# Shaping a minibinder against a thioredoxin domain-containing protein

The binder covers an exposed β-strand, an adjoining loop and nearby helical surface on a thioredoxin domain-containing protein from Myxococcota. This patch mixes hydrophobic and charged side chains with accessible backbone.

Target sequence: MFALGPWRRAPVPGAGIRATITVMADASEATYDELTTQDEVEAIMREGGGAVIIDFWSETCGPCRAMAGDFAHVAQQFERDEVRFCKVNTGTHGHLAAPFKVRSIPTLLYIHDGRILDATVGRVNARQLGEKAEWLLKKSRRKPGLLSRLFG

Starting binder: EEEEEEIEYDASDDGMDRMLDLMRKARENFDLDDDEYISFRFRRDENGELVGVARVPRRFAERFRRLL

In silico complex, binder last:
Amino acid sequence: MFALGPWRRAPVPGAGIRATITVMADASEATYDELTTQDEVEAIMREGGGAVIIDFWSETCGPCRAMAGDFAHVAQQFERDEVRFCKVNTGTHGHLAAPFKVRSIPTLLYIHDGRILDATVGRVNARQLGEKAEWLLKKSRRKPGLLSRLFG
Amino acid sequence: EEEEEEIEYDASDDGMDRMLDLMRKARENFDLDDDEYISFRFRRDENGELVGVARVPRRFAERFRRLL
């Protein structure tokens, strides 16, 4: 059952940044997908998979943990857009990173229809990630004409 | 309008590291327009070895091959 309590969309009004941080900590719905199976990874890497951002991370990686809040925040900002924010835990599911041979973490891949358009090695902040998400959406919104959809 | 070309390269030893290096060199050496990008995918050949496939604007294809 999807229940919307009155308080979930009206977070505690408060002074500035502290109230905003509290709302982020209380984010109730998953804003990104944790990929745990090979089938999930293969689905995002095929034609028609759409726009995807993958964060390769692990629990023993300090910079990964430092980025986690910003990643979740930006994923929430884009929850109504056609971009998926995904994570792969290389510490517990290292085999999912094998097709990419990820050596350094955090590594972010920016993907559209199974093609990697860009990558970031190392931590990014929320502004940088948001700019990449907007850029990726612009690339993915450029659709073929309606005729291409009808015949494809 | 602009045509793209697919260029295959050996990714069996260093997969993503090779791709990242190619992305960096392309960014440093190519003057890509805002609507242009180079994209990458991976496939396996008949021996199971990892092959990288770059899709590049045709005007950069020869220069991209020089990076390989």

All structures and binding effects here are computed, not measured. Each round makes swaps in the binder and is compared with the baseline, the best design so far.

## Round 1: D34→I/L50→N

What happens when loop residue D34 turns hydrophobic and strand residue L50 turns polar?

Prediction: The modelled interaction gets weaker. D34's backbone hydrogen bond to target K139 disappears, as does binder Y37's packing on target L117 and K139. N50 still rests on target K101. Either swap could be responsible.

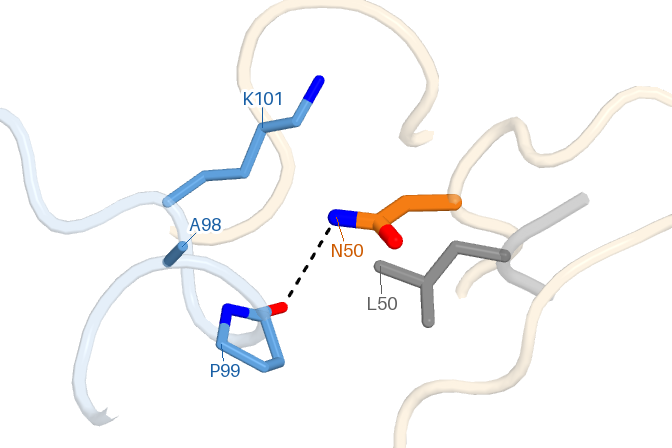
L50→N near target A98, P99 and K101, with the old side chain gray, the new one orange and the target blue. These views use one predicted model apiece and draw its polar contacts as dashes; the text goes by what most predictions agree on, which may be fewer bonds.

## Round 2: E6→Q/A11→H

What follows from neutralizing E6 in the first strand and enlarging loop residue A11?

Prediction: The pair is expected to reduce affinity sharply. E6's salt bridge to target R115 goes, H11 loses alanine's slight touch on target K101, and the binder shifts. Lost charge pairing and added bulk are both plausible causes.

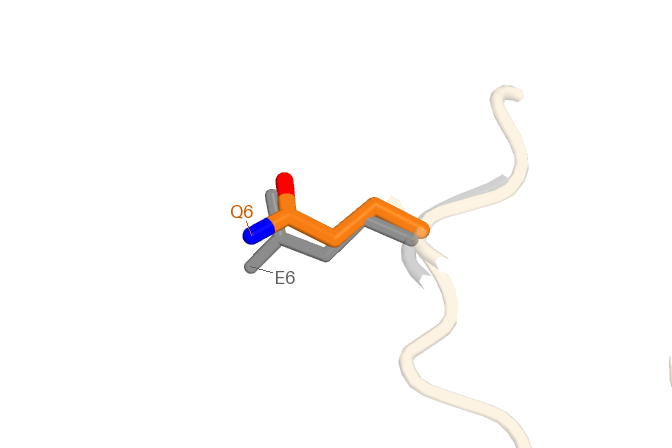
E6→Q, with the old binder overlaid on the new pose and no target residue close enough to draw.

## Round 3: S39→G/R63→Q

What about removing the side chain of S39 in the second strand and the charge of R63 in the second helix?

Prediction: The modelled interaction gets stronger, and this becomes the baseline. Serine lies against target R115 and L117, whereas glycine only grazes that strand. Binder L20 gains packing on target A119, and position 63 has no lasting contact either way. Glycine may let the strands settle together, but neither swap is tested alone.

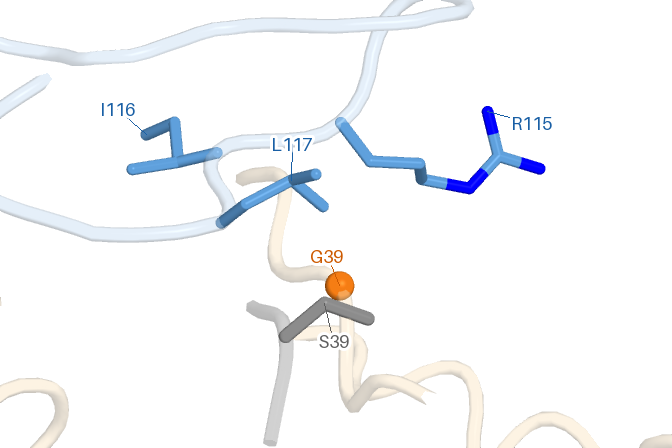
S39→G beside target R115, I116 and L117.

## Round 4: D14→S/M23→E

How does the binder fare with serine at loop position 14 and an acid at 23 in the first helix?

Prediction: The change is predicted to be very harmful, leaving no reliable binding pose. The baseline's D14 pairs with target R103, while M23 lies on target I116 and D118. The swaps remove a salt bridge partner and probably put like charges together.

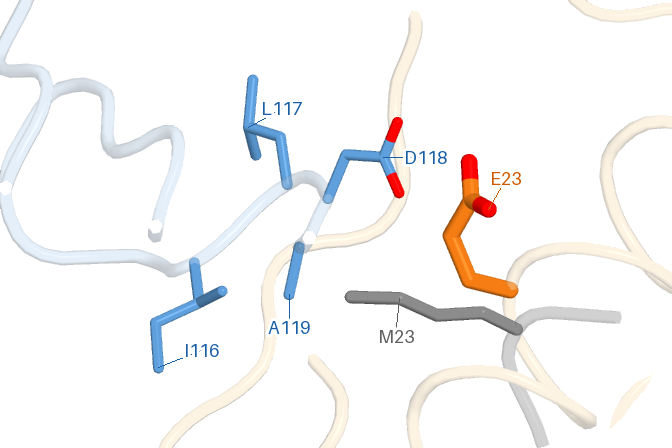
M23→E near target I116, L117, D118 and A119.

## Round 5: M19→Y/F42→E

What if helix residue M19 becomes tyrosine and strand residue F42 becomes glutamate?

Prediction: Expected affinity falls steeply, and the binder cannot be placed with confidence. Both original residues cover target I116, and F42 also meets target F100. Burying a charge or a hydroxyl there could be costly.

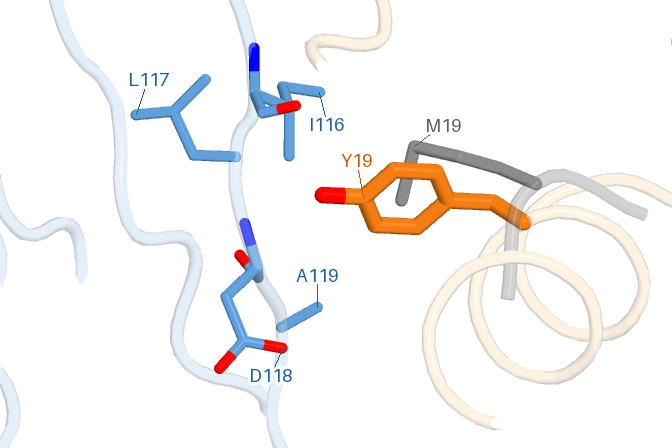
M19→Y near target I116, L117, D118 and A119.

## Round 6: L50→F

What does an aromatic ring do at position 50 in the third strand?

Prediction: It is expected to enhance affinity, and joins the baseline. Leucine packs on target K101, while phenylalanine also reaches target P99. Its broad face likely suits the proline ring and lysine's hydrocarbon stem. Binder A11 gains a backbone hydrogen bond to target K101, and binder Y37 bonds to target H112.

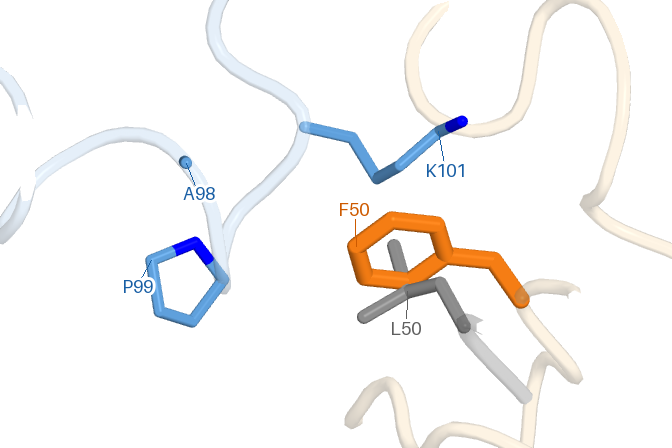
L50→F beside target A98, P99 and K101.

## Round 7: D35→N/R55→Y

What comes of removing charges at loop position 35 and strand position 55?

Prediction: The pair is predicted to be harmless, without improving on the baseline. N35 loosens its contact with target R142. Y55 gives up salt bridges to target E47 and D113, but packs on target R115 without arginine's like charge. These effects may cancel.

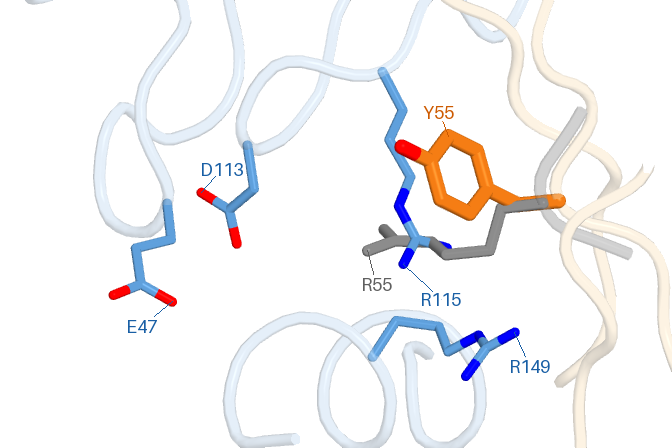
R55→Y among target E47, D113, R115 and R149.

## Round 8: D13→N

Does the charge on loop residue D13 matter?

Prediction: The modelled interaction is about the same, so the baseline stays. Aspartate only brushes target K101, and asparagine makes no persistent contact, suggesting little is at stake.

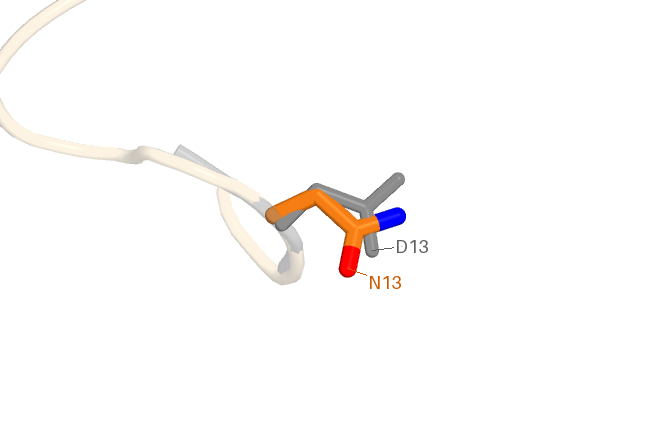
D13→N, with no target residue near enough to show.

## Round 9: D35→N

What does this loop swap do alone?

Prediction: Expected affinity hardly moves, and D35 stays. Packing on target R142 fades to a light touch, so it seems dispensable. This also suggests that R55→Y is roughly neutral in round 7.

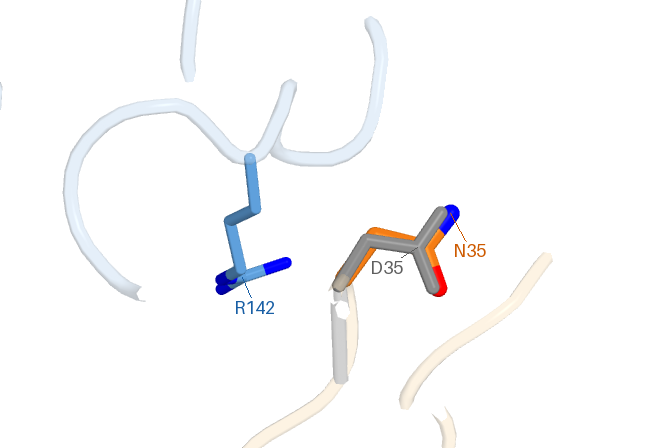
D35→N beside target R142.

## Round 10: M23→H

How does histidine compare with methionine at this helix position?

Prediction: It is predicted to be harmless, but is not carried forward. Methionine spans target I116, L117 and D118. Histidine keeps the D118 contact and hydrogen-bonds to the L117 backbone, perhaps compensating for lost packing.

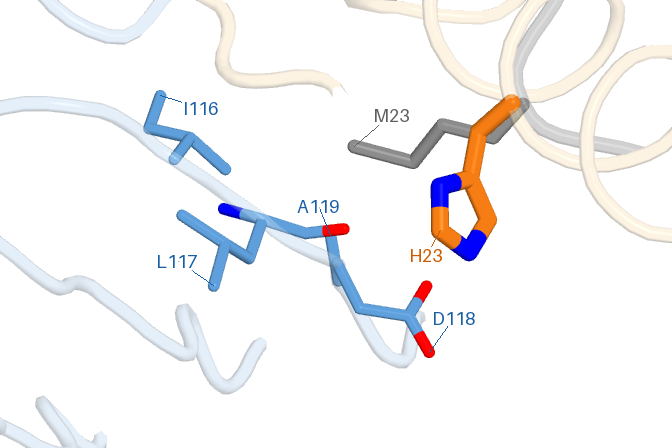
M23→H beside target I116, L117, D118 and A119.

## Round 11: F40→R/F50→L

What happens with arginine at 40 in the second strand and leucine back at 50?

Prediction: The modelled interaction gets far weaker, with no dependable pose. F40 pairs backbone to backbone with target I116, and F50 covers target P99 and K101. The round 3 design docks with L50, which implicates R40. Its charge may disturb the paired strand or the binder's fold.

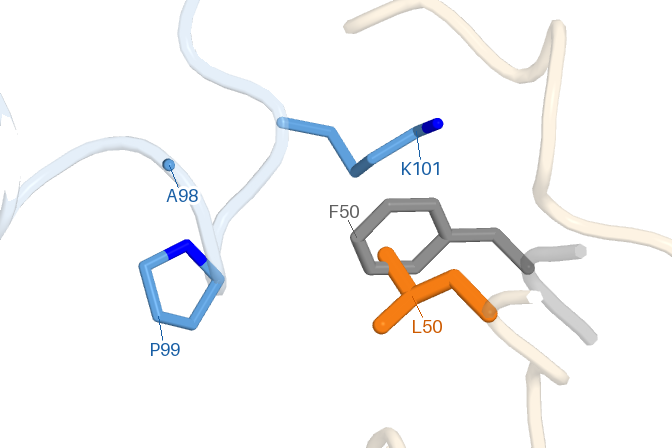
F50→L near target A98, P99 and K101.

## Round 12: E1→N/Y37→R

What about a neutral side chain at the first position and arginine in place of loop residue Y37?

Prediction: Expected affinity is essentially unchanged, and the baseline holds. Position 1 has no steady contact in either form. R37 loses tyrosine's hydrogen bond to target H112 and packing on target K139 and P144, but keeps target L117 and reaches target W135. Its long stem may stand in for the ring.

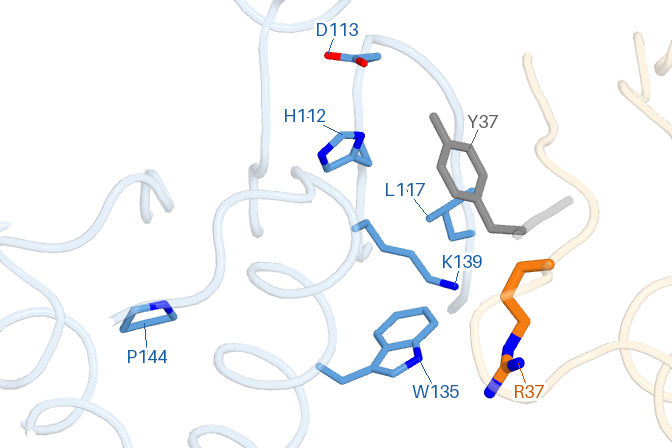
Y37→R among target H112, L117, W135, K139 and P144.

## Round 13: F50→R

How does arginine fare at position 50?

Prediction: It is predicted to be harmful. Packing on target P99 gives way to a hydrogen bond with that residue's backbone, and a positive charge now lies against target K101. Repulsion and the missing ring probably outweigh the new bond.

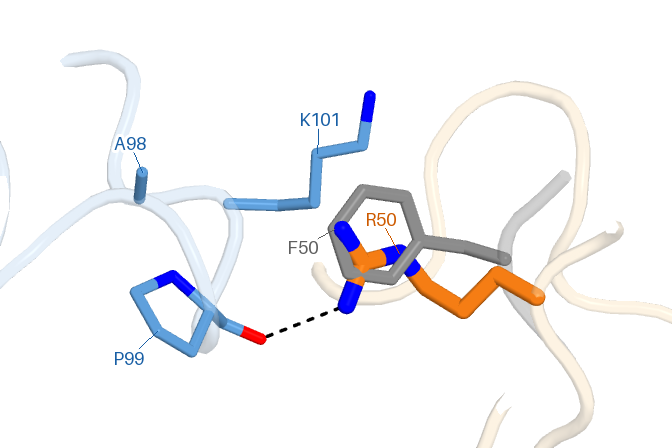
F50→R beside target A98, P99 and K101.

## Round 14: M16→A/F50→E

What if helix residue M16 shrinks and position 50 becomes acidic?

Prediction: A large drop in affinity is expected. A16 keeps target K101 but loses methionine's reach to target V102. E50 loses target P99 and packs on K101 without forming a salt bridge. Both swaps remove hydrophobic surface, and their shares of the loss cannot be separated.

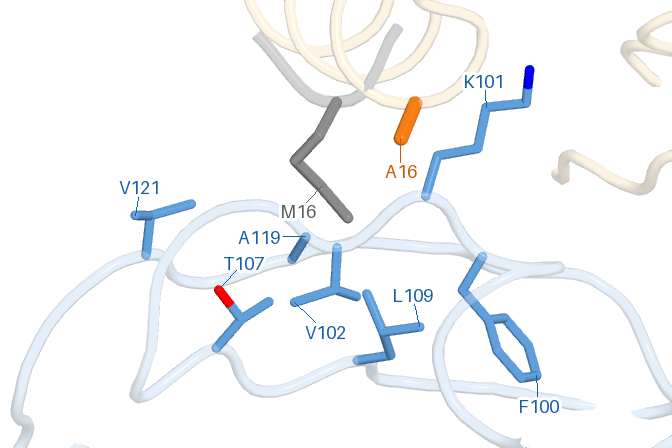
M16→A near target F100, K101, V102 and L109.

## Round 15: M19→F

What does phenylalanine do at helix position 19?

Prediction: The swap is predicted to be harmless, and the baseline stands. F19 keeps methionine's contact with target I116 and adds target A119, while binder M23 loses I116. The packing appears simply to be redistributed.

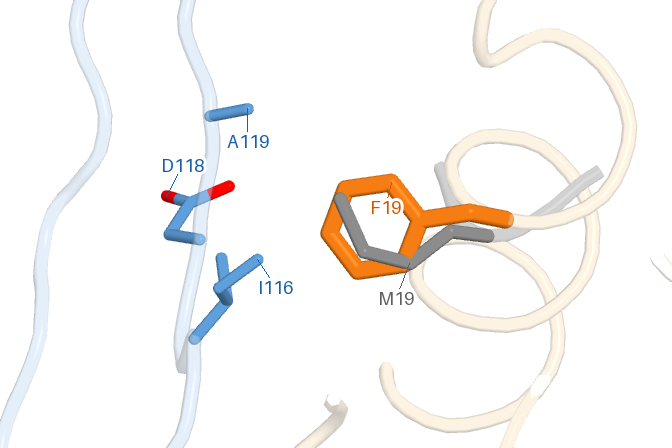
M19→F beside target I116, D118 and A119.

## Round 16: M19→W

And tryptophan at the same position?

Prediction: The modelled interaction gets much weaker. W19 reaches target L109 as well as I116 and A119, while binder M23 loses target I116 and binder Y37 loses its bond to target H112. The contacts alone do not explain so large a drop, though the indole may be too bulky.

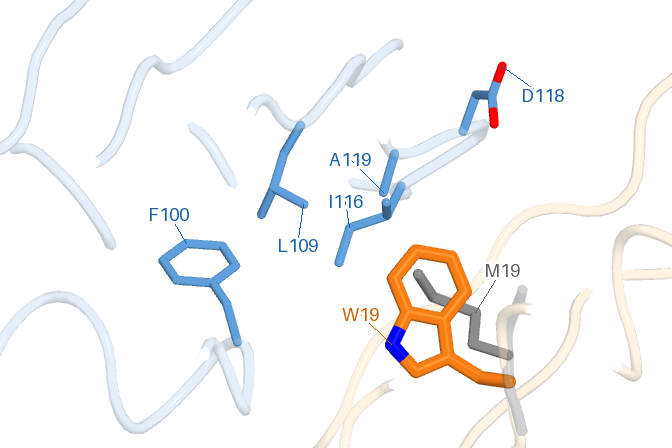
W19 from the M19→W swap among target F100, L109, I116 and A119.

## Round 17: Y37→H/F40→Y

What follows from a smaller ring at 37 and an added hydroxyl at 40?

Prediction: Expected affinity stays about level, and neither swap is kept. Of tyrosine's contacts, H37 retains only target L117. Y40 preserves the backbone bond to target I116, suggesting that either aromatic residue supports the strand pairing.

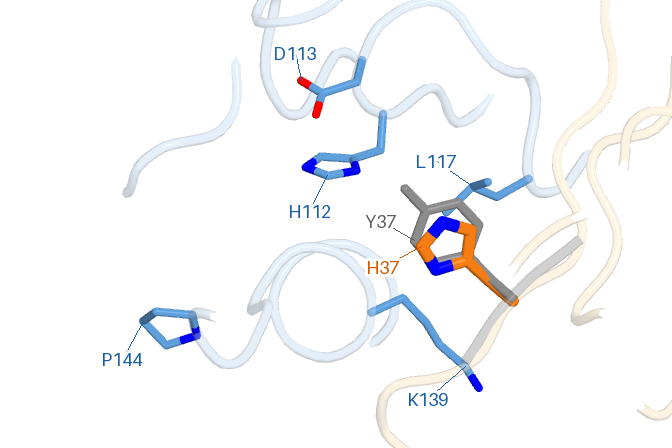
Y37→H near target H112, L117, K139 and P144.

## What this target wants from a binder

The best design comes from round 6 and carries S39→G/L50→F/R63→Q. It is predicted to bind far better than the start, with a confidently modelled interface.

Final binder: EEEEEEIEYDASDDGMDRMLDLMRKARENFDLDDDEYIGFRFRRDENGEFVGVARVPRRFAEQFRRLL

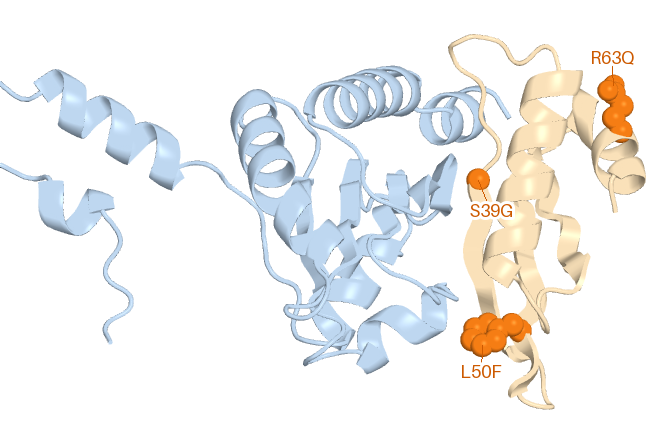
The final complex, with the target pale blue, the binder pale orange and side chains that differ from the start as orange spheres.

The predictions favor a binder strand paired with target I116, with phenylalanine or tyrosine at 40. Along the binder's first helix, they favor methionine or phenylalanine at 19 and methionine or histidine at 23. The clearest preference is phenylalanine at 50, covering target P99 and K101. G39 and Q63 are supported only as a pair.

Binder M16 and F42, packed against target residues 100–102, and the acids E6 and D14, near target R115 and R103, look worth keeping, though each is changed only alongside another swap. Binder positions 13, 35, 37 and 55 appear more forgiving.

The predictions argue against tryptophan at 19 and arginine at 40 or 50. Less certainly, they discourage acids in place of the hydrophobic side chains at 23, 42 and 50.